Reworking a Nanobody Loop by Loop Against a Bacterial tRNA-Stabilizing Factor

The target is the bacterial RQC P-site tRNA stabilizing factor, and the binder is a nanobody whose residues are numbered sequentially along the chain shown.

Target sequence: MRLDKFLKVSRLLKRRSIASEACSLDRIKVNGLISKAGKQLKPGDIITLRYGEKDMSFKVLIIPEKDVNKEESGNLYEFVDTQS

Starting nanobody sequence: QVQLVESGGGLVQAGGSLRLSCAASERTFSKYNMGWFRQAPGKEREFVAAILSIGNITDYADSVKGRFTISRDNNKNTISLQMNSLKPEDTAVYYCAASDYVVPFFRPEDFDHWGQGTQVTVSS

Predicted complex (target, then binder):
């Protein structure tokens, strides 16, 4: 699944366009590397989002085959306490 | 639908302090990413401070860093904004806002729930 779609499907971000914009501004890393919106994700990948001047990281747990409901979306990842 | 109610606004002299509070109506309050925005007369609504649900990660607009502190009390379903060393340019209506999503850009369009606002006036 593309990085931008996962961020939308997991409900980490409100819209896929927000994910794409953040990628174009180099505000998203996957496994420590600045990543494009089209980056293919796999379970175990660490996504780092720049939030203001701080970072938030999430470990991908499940790559869904289709959109999931709100209650299931939180199961797709786990928050990791990191600041790189 | 969460409802947000601000309180604690008022008139204060420059160099003074105020503490704003925002009460939320919903039991899932701890899951919301929360923020404070402000709007001065004739200006656009601007970001002031945010506190994320995960890890209570905080961030601030450059204009308020070191003077303002955002905090969250999940037992009372409130967030607060401690405003110290107030300046006349801090005069604005202050709004509490909430989002179900991470908000990587500090734009009002990314927040889904808003309070009615509380007036803060800083006299010189």
């Amino acid at each position: 699944m593309r990085l931008d779609k996962f961020l939308k499907v997991s409900r980490l971000l409100k819209r896929r366009s927000i994910a794409s914009e953040a990628c174009s501004l180099d505000r998203i890393k996957v496994n420590g590397l600045i990543s494009k919106a089209g980056k293919q994700l796999k379970p175990g990948d660490i996504i780092t989002l720049r939030y203001g001047e701080k970072d938030m990281s999430f470990k991908v747990l499940i790559i869904p085959e289709k959109d999931v409901n709100k209650e299931e979306s939180g199961n797709l990842y786990e928050f990791v306490d990191t600041q790189s | 639908q969460v409802q947000l109610v601000e309180s604690g606004g008022g008139l204060v002299q420059a160099g003074g302090s105020l503490r704003l509070s925002c009460a939320a109506s919903e039991r899932t309050f701890s899951k919301y990413n929360m923020g404070w925005f402000r709007q001065a007369p004739g200006k656009e609504r601007e970001f002031v401070a945010a506190i994320l649900s995960i890890g209570n990660i905080t961030d601030y607009a450059d204009s308020v860093k070191g003077r303002f502190t955002i905090s969250r009390d999940n037992n009372k379903n409130t967030i607060s904004l401690q405003m110290n060393s107030l300046k006349p340019e801090d005069t604005a209506v202050y709004y509490c806002a909430a989002s179900d999503y991470v908000v990587p850009f500090f734009r009002p369009e990314d927040f889904d729930h808003w309070g009615q606002g509380t007036q803060v006036t800083v006299s010189s």

The structures and the effects on binding described here were all computed, not measured, and are best read as reasonable guesses.

The first round tested I54V. Residue 54 sits in CDR2, where the isoleucine packed against F58 and F79 of the target. The mutation was predicted to improve binding, and I54V became the current lead. The shorter valine kept its contact with F79 but lost the one with F58. The contacts alone do not explain the gain; they show only that a smaller greasy side chain is tolerated here.

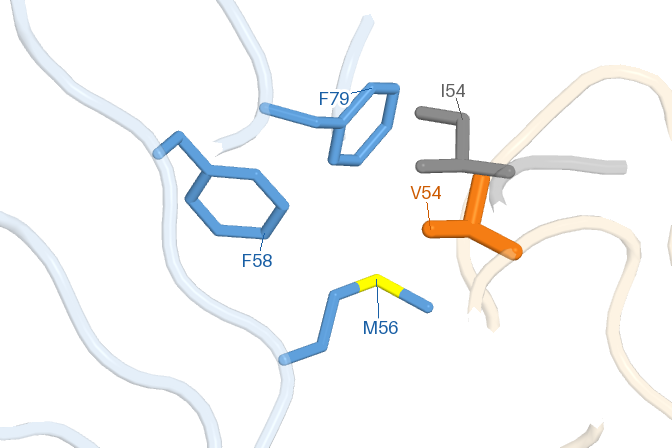
Close-up of I54V, with the old side chain in gray, the new one in orange and target residues M56, F58 and F79 in blue. In every panel, a dashed line is a polar contact in that particular model; a bond that most other predictions lack is treated as absent in the text.

Next came L52T, also in CDR2. The leucine lay against target residues Y51 and M56. The predicted improvement in binding was large, and the current lead now carried L52T as well as I54V. T52 still touched Y51 and M56, while its neighbors gained contacts: I57 with F79, the T58 side chain with K54 through a hydrogen bond, and D59 with G52. A likely reason is that the smaller side chain let the rest of the loop settle more closely.

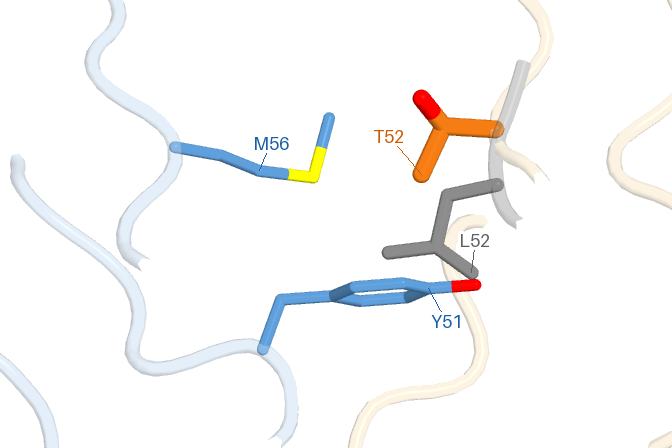
Close-up of L52T beside target residues Y51 and M56.

The third round paired two CDR3 mutations, F106L/D110N. F106 packed on target Y51 and G52, and D110 formed a salt bridge with target R15. Together they were predicted to impair binding severely, so the current lead was kept. L106 held on to Y51 only, and N110 made little more than glancing contact with K14 and I18. Losing an aromatic ring and a charge pair probably both matter, but this pair cannot say which weighs more.

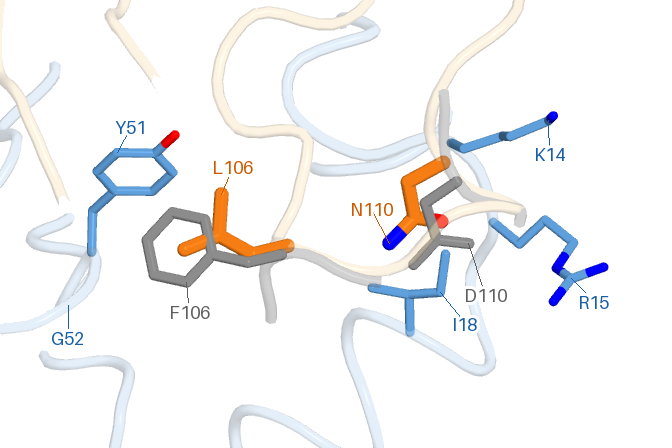
Close-up of F106L/D110N with target residues K14, R15, I18, Y51 and G52.

F105W was tried next. F105, in CDR3, was surrounded by target residues I18, E21, A22, L25 and R27. The model predicted a large loss of binding, and the mutation was dropped. W105 still met E21, A22 and R27 but no longer I18 or L25, and P104 also lost I18. Tryptophan is probably too large for the space that phenylalanine filled.

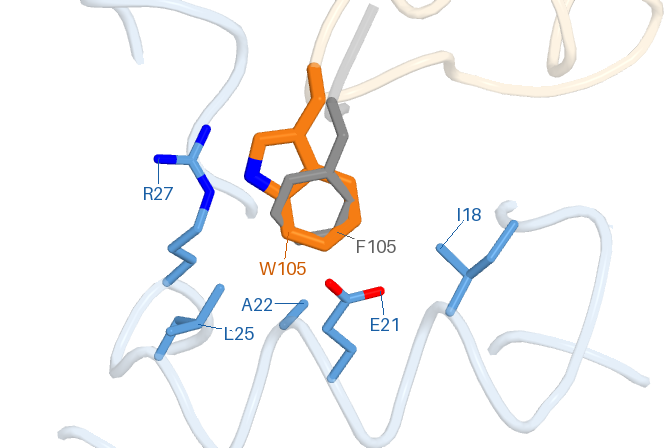
Close-up of F105W with target residues I18, E21, A22, L25 and R27.

The next round returned to position 110 with D110L, replacing the acid that paired with target R15. Binding was predicted to be much weaker, and the current lead stood. L110 packed on I18 instead, but a greasy side chain cannot answer the positive charge of R15, which is the likeliest cause. The hydrogen bonds from T58 to K54 disappeared as well.

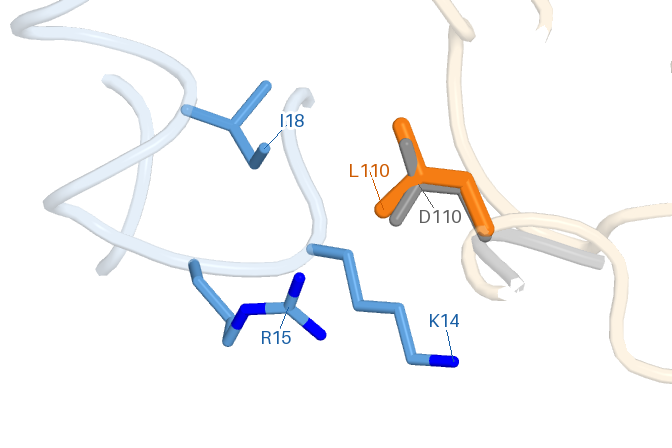
Close-up of D110L with target residues K14, R15 and I18.

F105I put a smaller, branched side chain where F105 met I18, E21, A22, L25 and R27 of the target. This too was predicted to impair binding greatly, and it was not carried forward. The model could not place the variant reliably, so there are no new contacts to compare. Isoleucine is greasy but lacks the flat ring, which may be what the site misses.

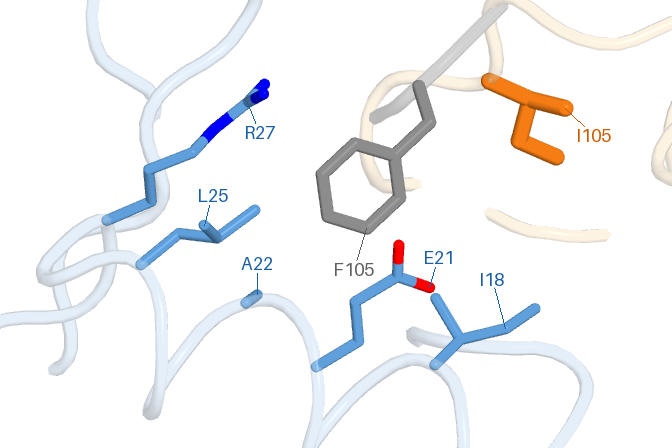
Close-up of F105I, laid onto the earlier design's pose, with target residues I18, E21, A22, L25 and R27.

F105Y kept the ring and added only a hydroxyl group, at the same position among the same five target residues. Even so, a large drop in binding was predicted, and F105 stayed. Y105 touched all five residues and even gained a hydrogen bond to the backbone of A22; the one contact lost was between D59 and G52. The contacts therefore do not account for the result, though burying a polar group among greasy neighbors may carry a cost.

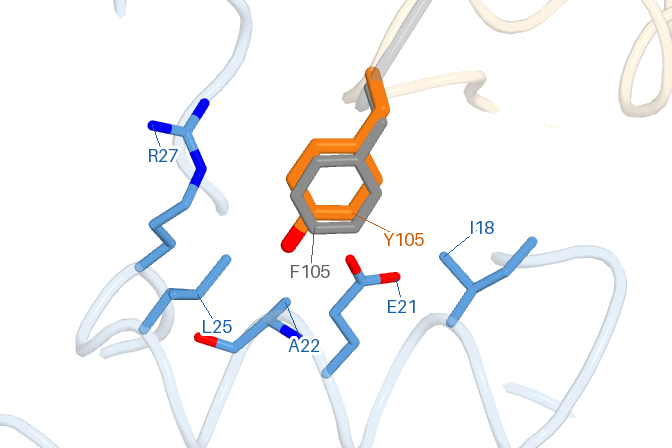
Close-up of F105Y with target residues I18, E21, A22, L25 and R27.

F106L was then tested alone, again replacing the ring that lay on target Y51 and G52. On its own it was predicted to impair binding badly, and the current lead did not change. L106 kept Y51 and lost G52, while I57 lost F79 and the T58 side chain lost its hydrogen bond to K54. Leucine is greasy enough, so the missing aromatic surface is the probable reason.

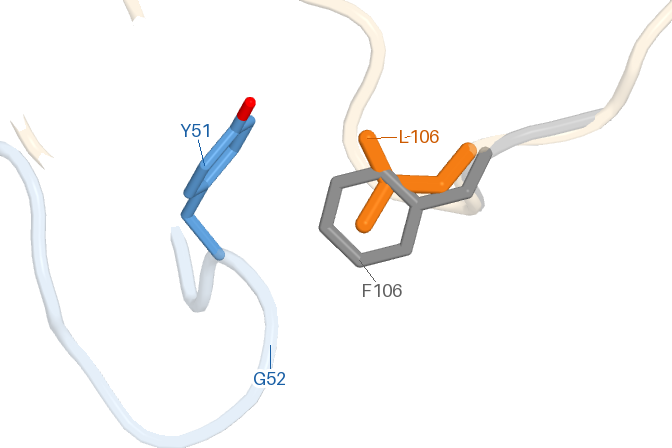
Close-up of F106L with target residues Y51 and G52.

In Y101L, the residue replaced was a CDR3 tyrosine that packed on R11, L13 and K14 of the target. The mutation was predicted to weaken binding by a wide margin and was set aside. No trustworthy placement came out of the model, so its contacts cannot be judged. Leucine offers no aromatic ring to lie against the positively charged R11 and K14, and that is a plausible cause.

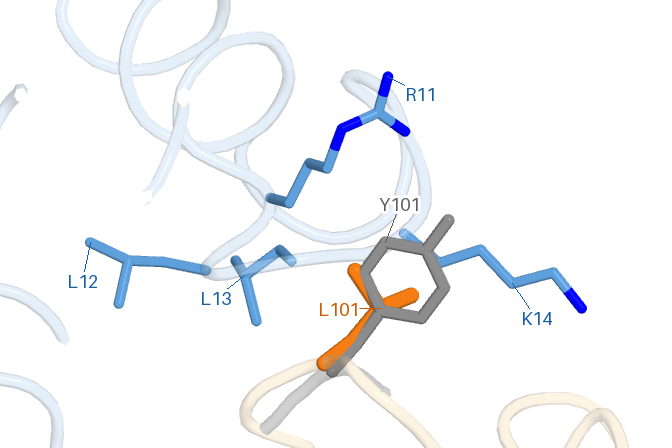
Close-up of Y101L with target residues R11, L12, L13 and K14.

P104R changed a CDR3 proline that packed on target L13 and I18 and whose backbone hydrogen-bonded to R27. Predicted binding fell steeply, leaving the current lead in place. Again the model settled on no dependable pose. A long, charged side chain suits greasy L13 and I18 poorly, and it would bring positive charge toward R27, so a clash of character seems likely.

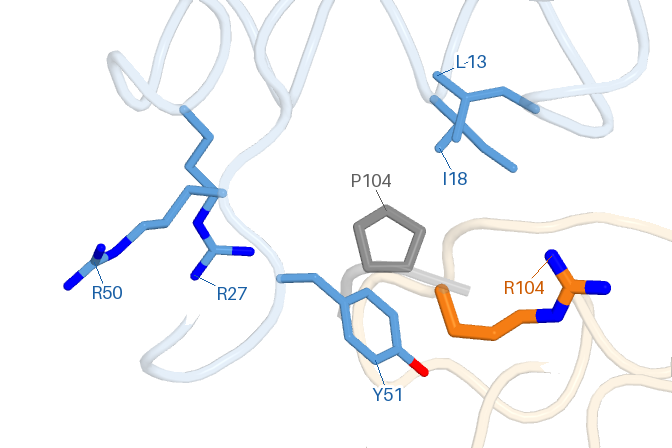
Close-up of P104R with target residues L13, I18, R27, R50 and Y51.

Position 101 came up again with Y101R, at the tyrosine resting on R11, L13 and K14. It was predicted to impair binding, clearly but less drastically than Y101L, and it was not kept. R101 still touched all three residues and gained a hydrogen bond to the backbone of L13. It also set a positive charge close to that of R11, and this repulsion is the likely penalty. In CDR2, I57 lost Y51 and F79.

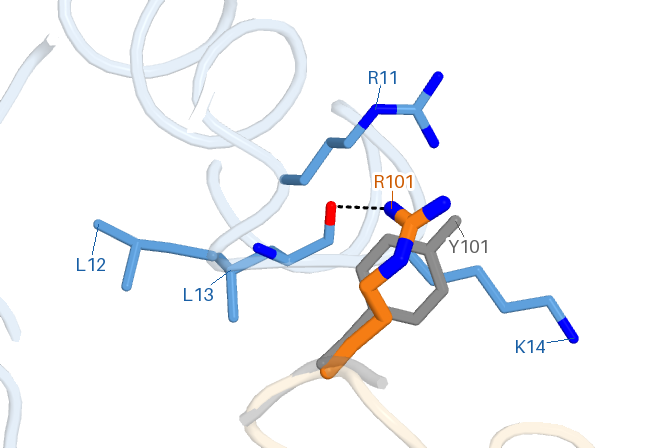
Close-up of Y101R with target residues R11, L12, L13 and K14.

The next pair, I57N/F106M, joined CDR2 to CDR3. I57 packed on target Y51, K54, M56 and F79, and F106 on Y51 and G52. The double mutant was predicted to bind far less well, and neither mutation was adopted. N57 kept only Y51 and K54, M106 kept only Y51, and both T58 hydrogen bonds to K54 were gone. Polar asparagine probably suits M56 and F79 poorly, but the two mutations cannot be separated here.

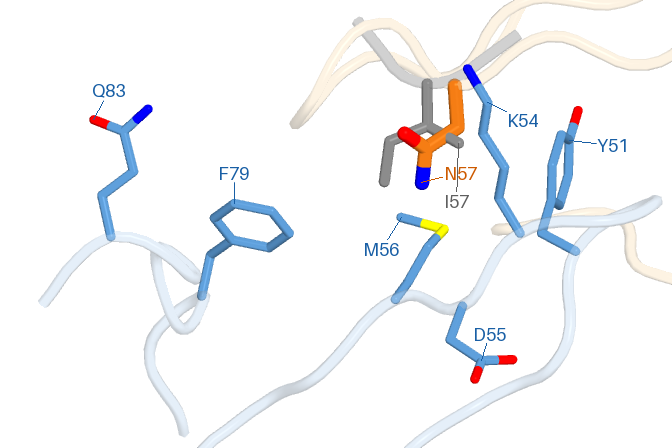
Close-up of I57N with target residues Y51, K54, D55, M56, F79 and Q83.

Y101V/D110S altered two CDR3 positions at once: the tyrosine on R11, L13 and K14, and the aspartate paired with R15. The predicted damage to binding was again large, so the current lead held. V101 lost R11, and S110 made only slight contact with K14 and I18. Serine has no charge to offer R15, which probably contributed, though the share owed to Y101V is unknown.

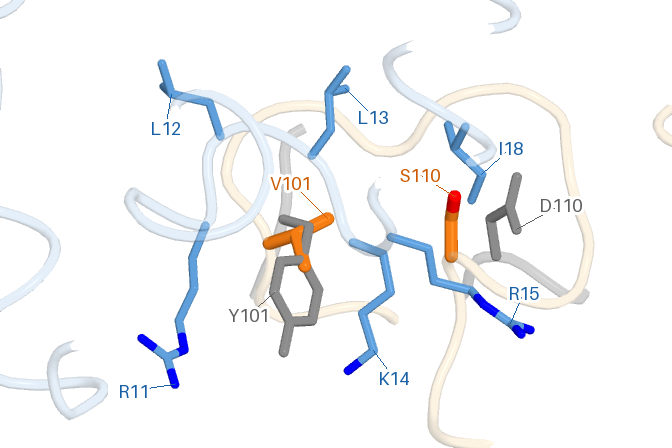
Close-up of Y101V/D110S with target residues R11, L12, L13, K14, R15 and I18.

T58E swapped a CDR2 threonine that hydrogen-bonded to target K54 through both its backbone and its side chain. The mutation was predicted to impair binding, though not among the worst, and T58 was retained. E58 kept the backbone hydrogen bond but not the side-chain one, and D59 lost G52. An acid near a lysine might be expected to help, yet no salt bridge appeared, so the lost hydrogen bond may explain the decline.

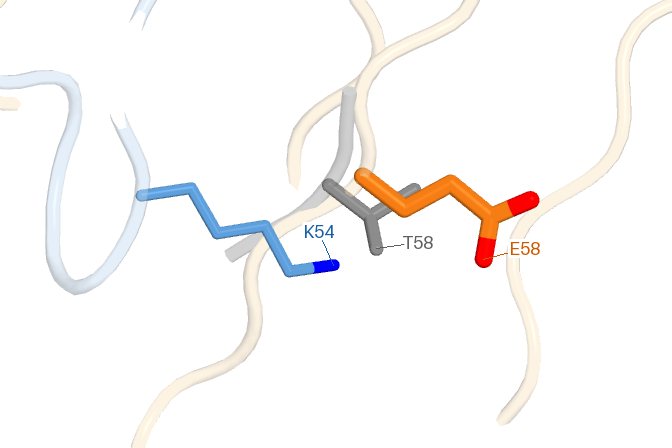
Close-up of T58E with target residue K54.

A50I enlarged a small CDR2 residue that came only slightly into contact with target Y51. A severe loss of binding was predicted, and the alanine remained. I50 packed on Y51 and V102 gained L12 and L13, but I57 lost Y51 and the T58 side chain lost its hydrogen bond to K54. The added bulk probably pushed its neighbors out of place.

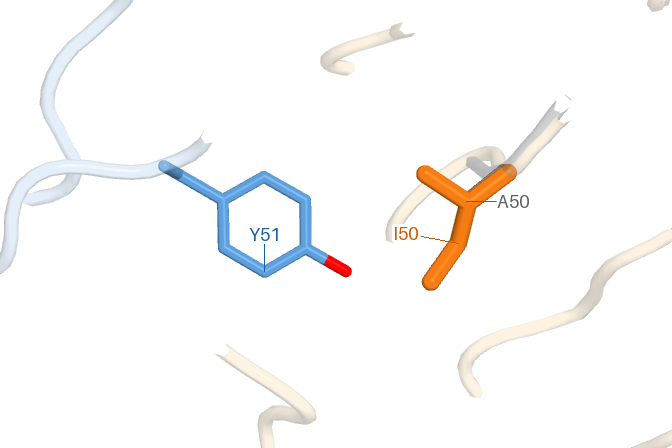
Close-up of A50I with target residue Y51.

F105M placed a flexible, greasy chain where F105 met I18, E21, A22, L25 and R27. Binding was predicted to suffer heavily, and the current lead went on unchanged. M105 packed on L13 and I18 but lost the other four residues. Methionine, without a ring, probably fills this pocket poorly.

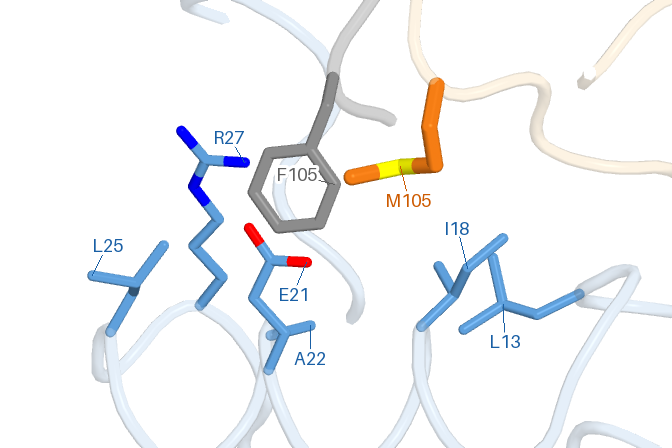
Close-up of F105M with target residues L13, I18, E21, A22, L25 and R27.

D110N was next tried by itself, trading the acid that paired with R15 for a neutral side chain of nearly the same size. The predicted loss was large, and D110 was kept. N110 still formed a hydrogen bond to R15, so the missing negative charge is the likeliest reason. I57 also lost F79, and the T58 side chain lost K54.

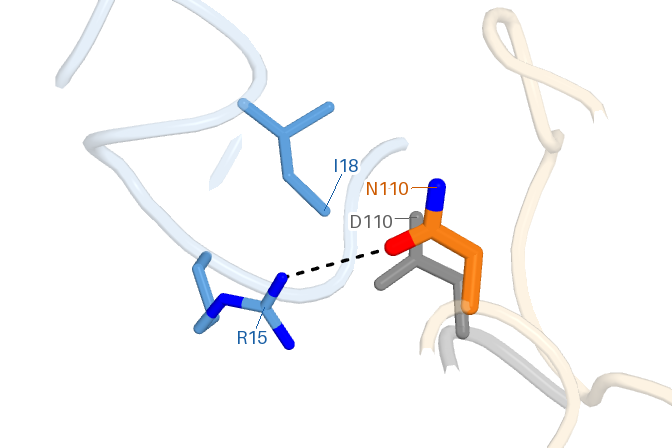
Close-up of D110N with target residues R15 and I18.

The next round combined N56D/D59G in CDR2. N56 had no steady contact with the target, while D59 packed on G52 and lay near E53, another negative charge. The pair was predicted to improve binding, and both mutations joined the current lead. D56 still made no steady contact, G59 only grazed Y51, and P104 gained L49, while the T58 backbone lost its hydrogen bond to K54. Relief of the repulsion between D59 and E53 is a reasonable guess, but neither mutation was tested alone.

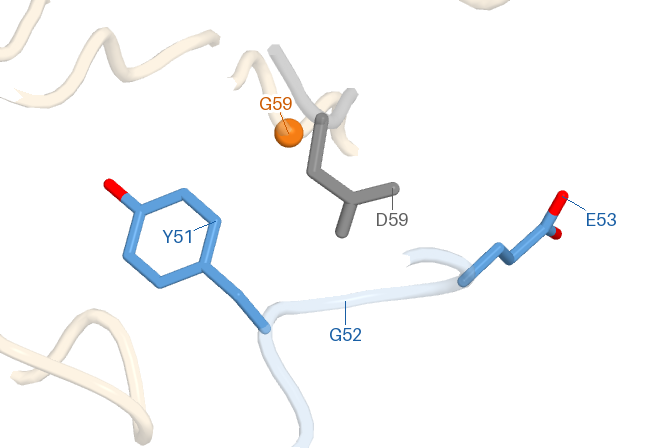
Close-up of D59G with target residues Y51, G52 and E53.

That lead, carrying L52T/I54V/N56D/D59G, was the best design overall, with binding predicted to be far better than that of the starting nanobody.

Best design sequence: QVQLVESGGGLVQAGGSLRLSCAASERTFSKYNMGWFRQAPGKEREFVAAITSVGDITGYADSVKGRFTISRDNNKNTISLQMNSLKPEDTAVYYCAASDYVVPFFRPEDFDHWGQGTQVTVSS

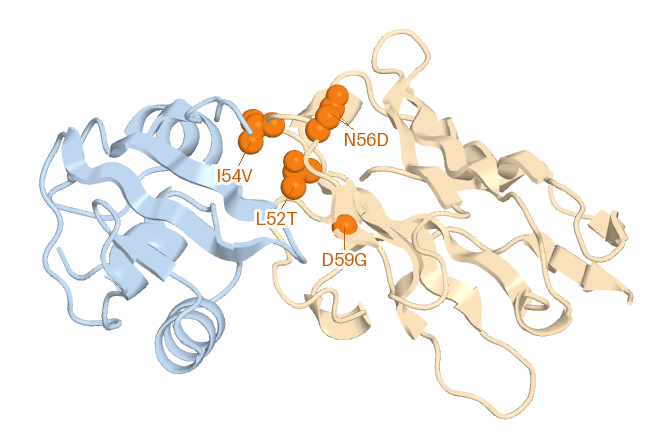
The whole final complex, with the target in pale blue, the binder in pale orange and the side chains that differ from the start shown as orange spheres.

Taken together, the predictions favor a binder that anchors itself through CDR3. Position 105 should be phenylalanine, set among I18, E21, A22, L25 and R27; tryptophan, tyrosine, isoleucine and methionine all fared much worse. Position 106 also favors phenylalanine, against Y51 and G52, since leucine alone was costly. Tyrosine suits position 101, beside R11, L13 and K14, better than leucine or arginine. Proline at 104 fits greasy L13 and I18, where arginine did not. Position 110 needs a true negative charge for R15, as neither asparagine nor leucine could replace aspartate.

CDR2 favors modest side chains: alanine at 50, threonine at 52, valine at 54 and threonine at 58, the last for its hydrogen bond to K54. Isoleucine at 57 has greasy neighbors in its favor, but asparagine was tried there only alongside another mutation. Glycine at 59 may help by removing an acid near E53, though that change came together with N56D. The things to avoid are extra bulk at 50, added positive charge near R11 and R27, and the loss of the negative charge facing R15.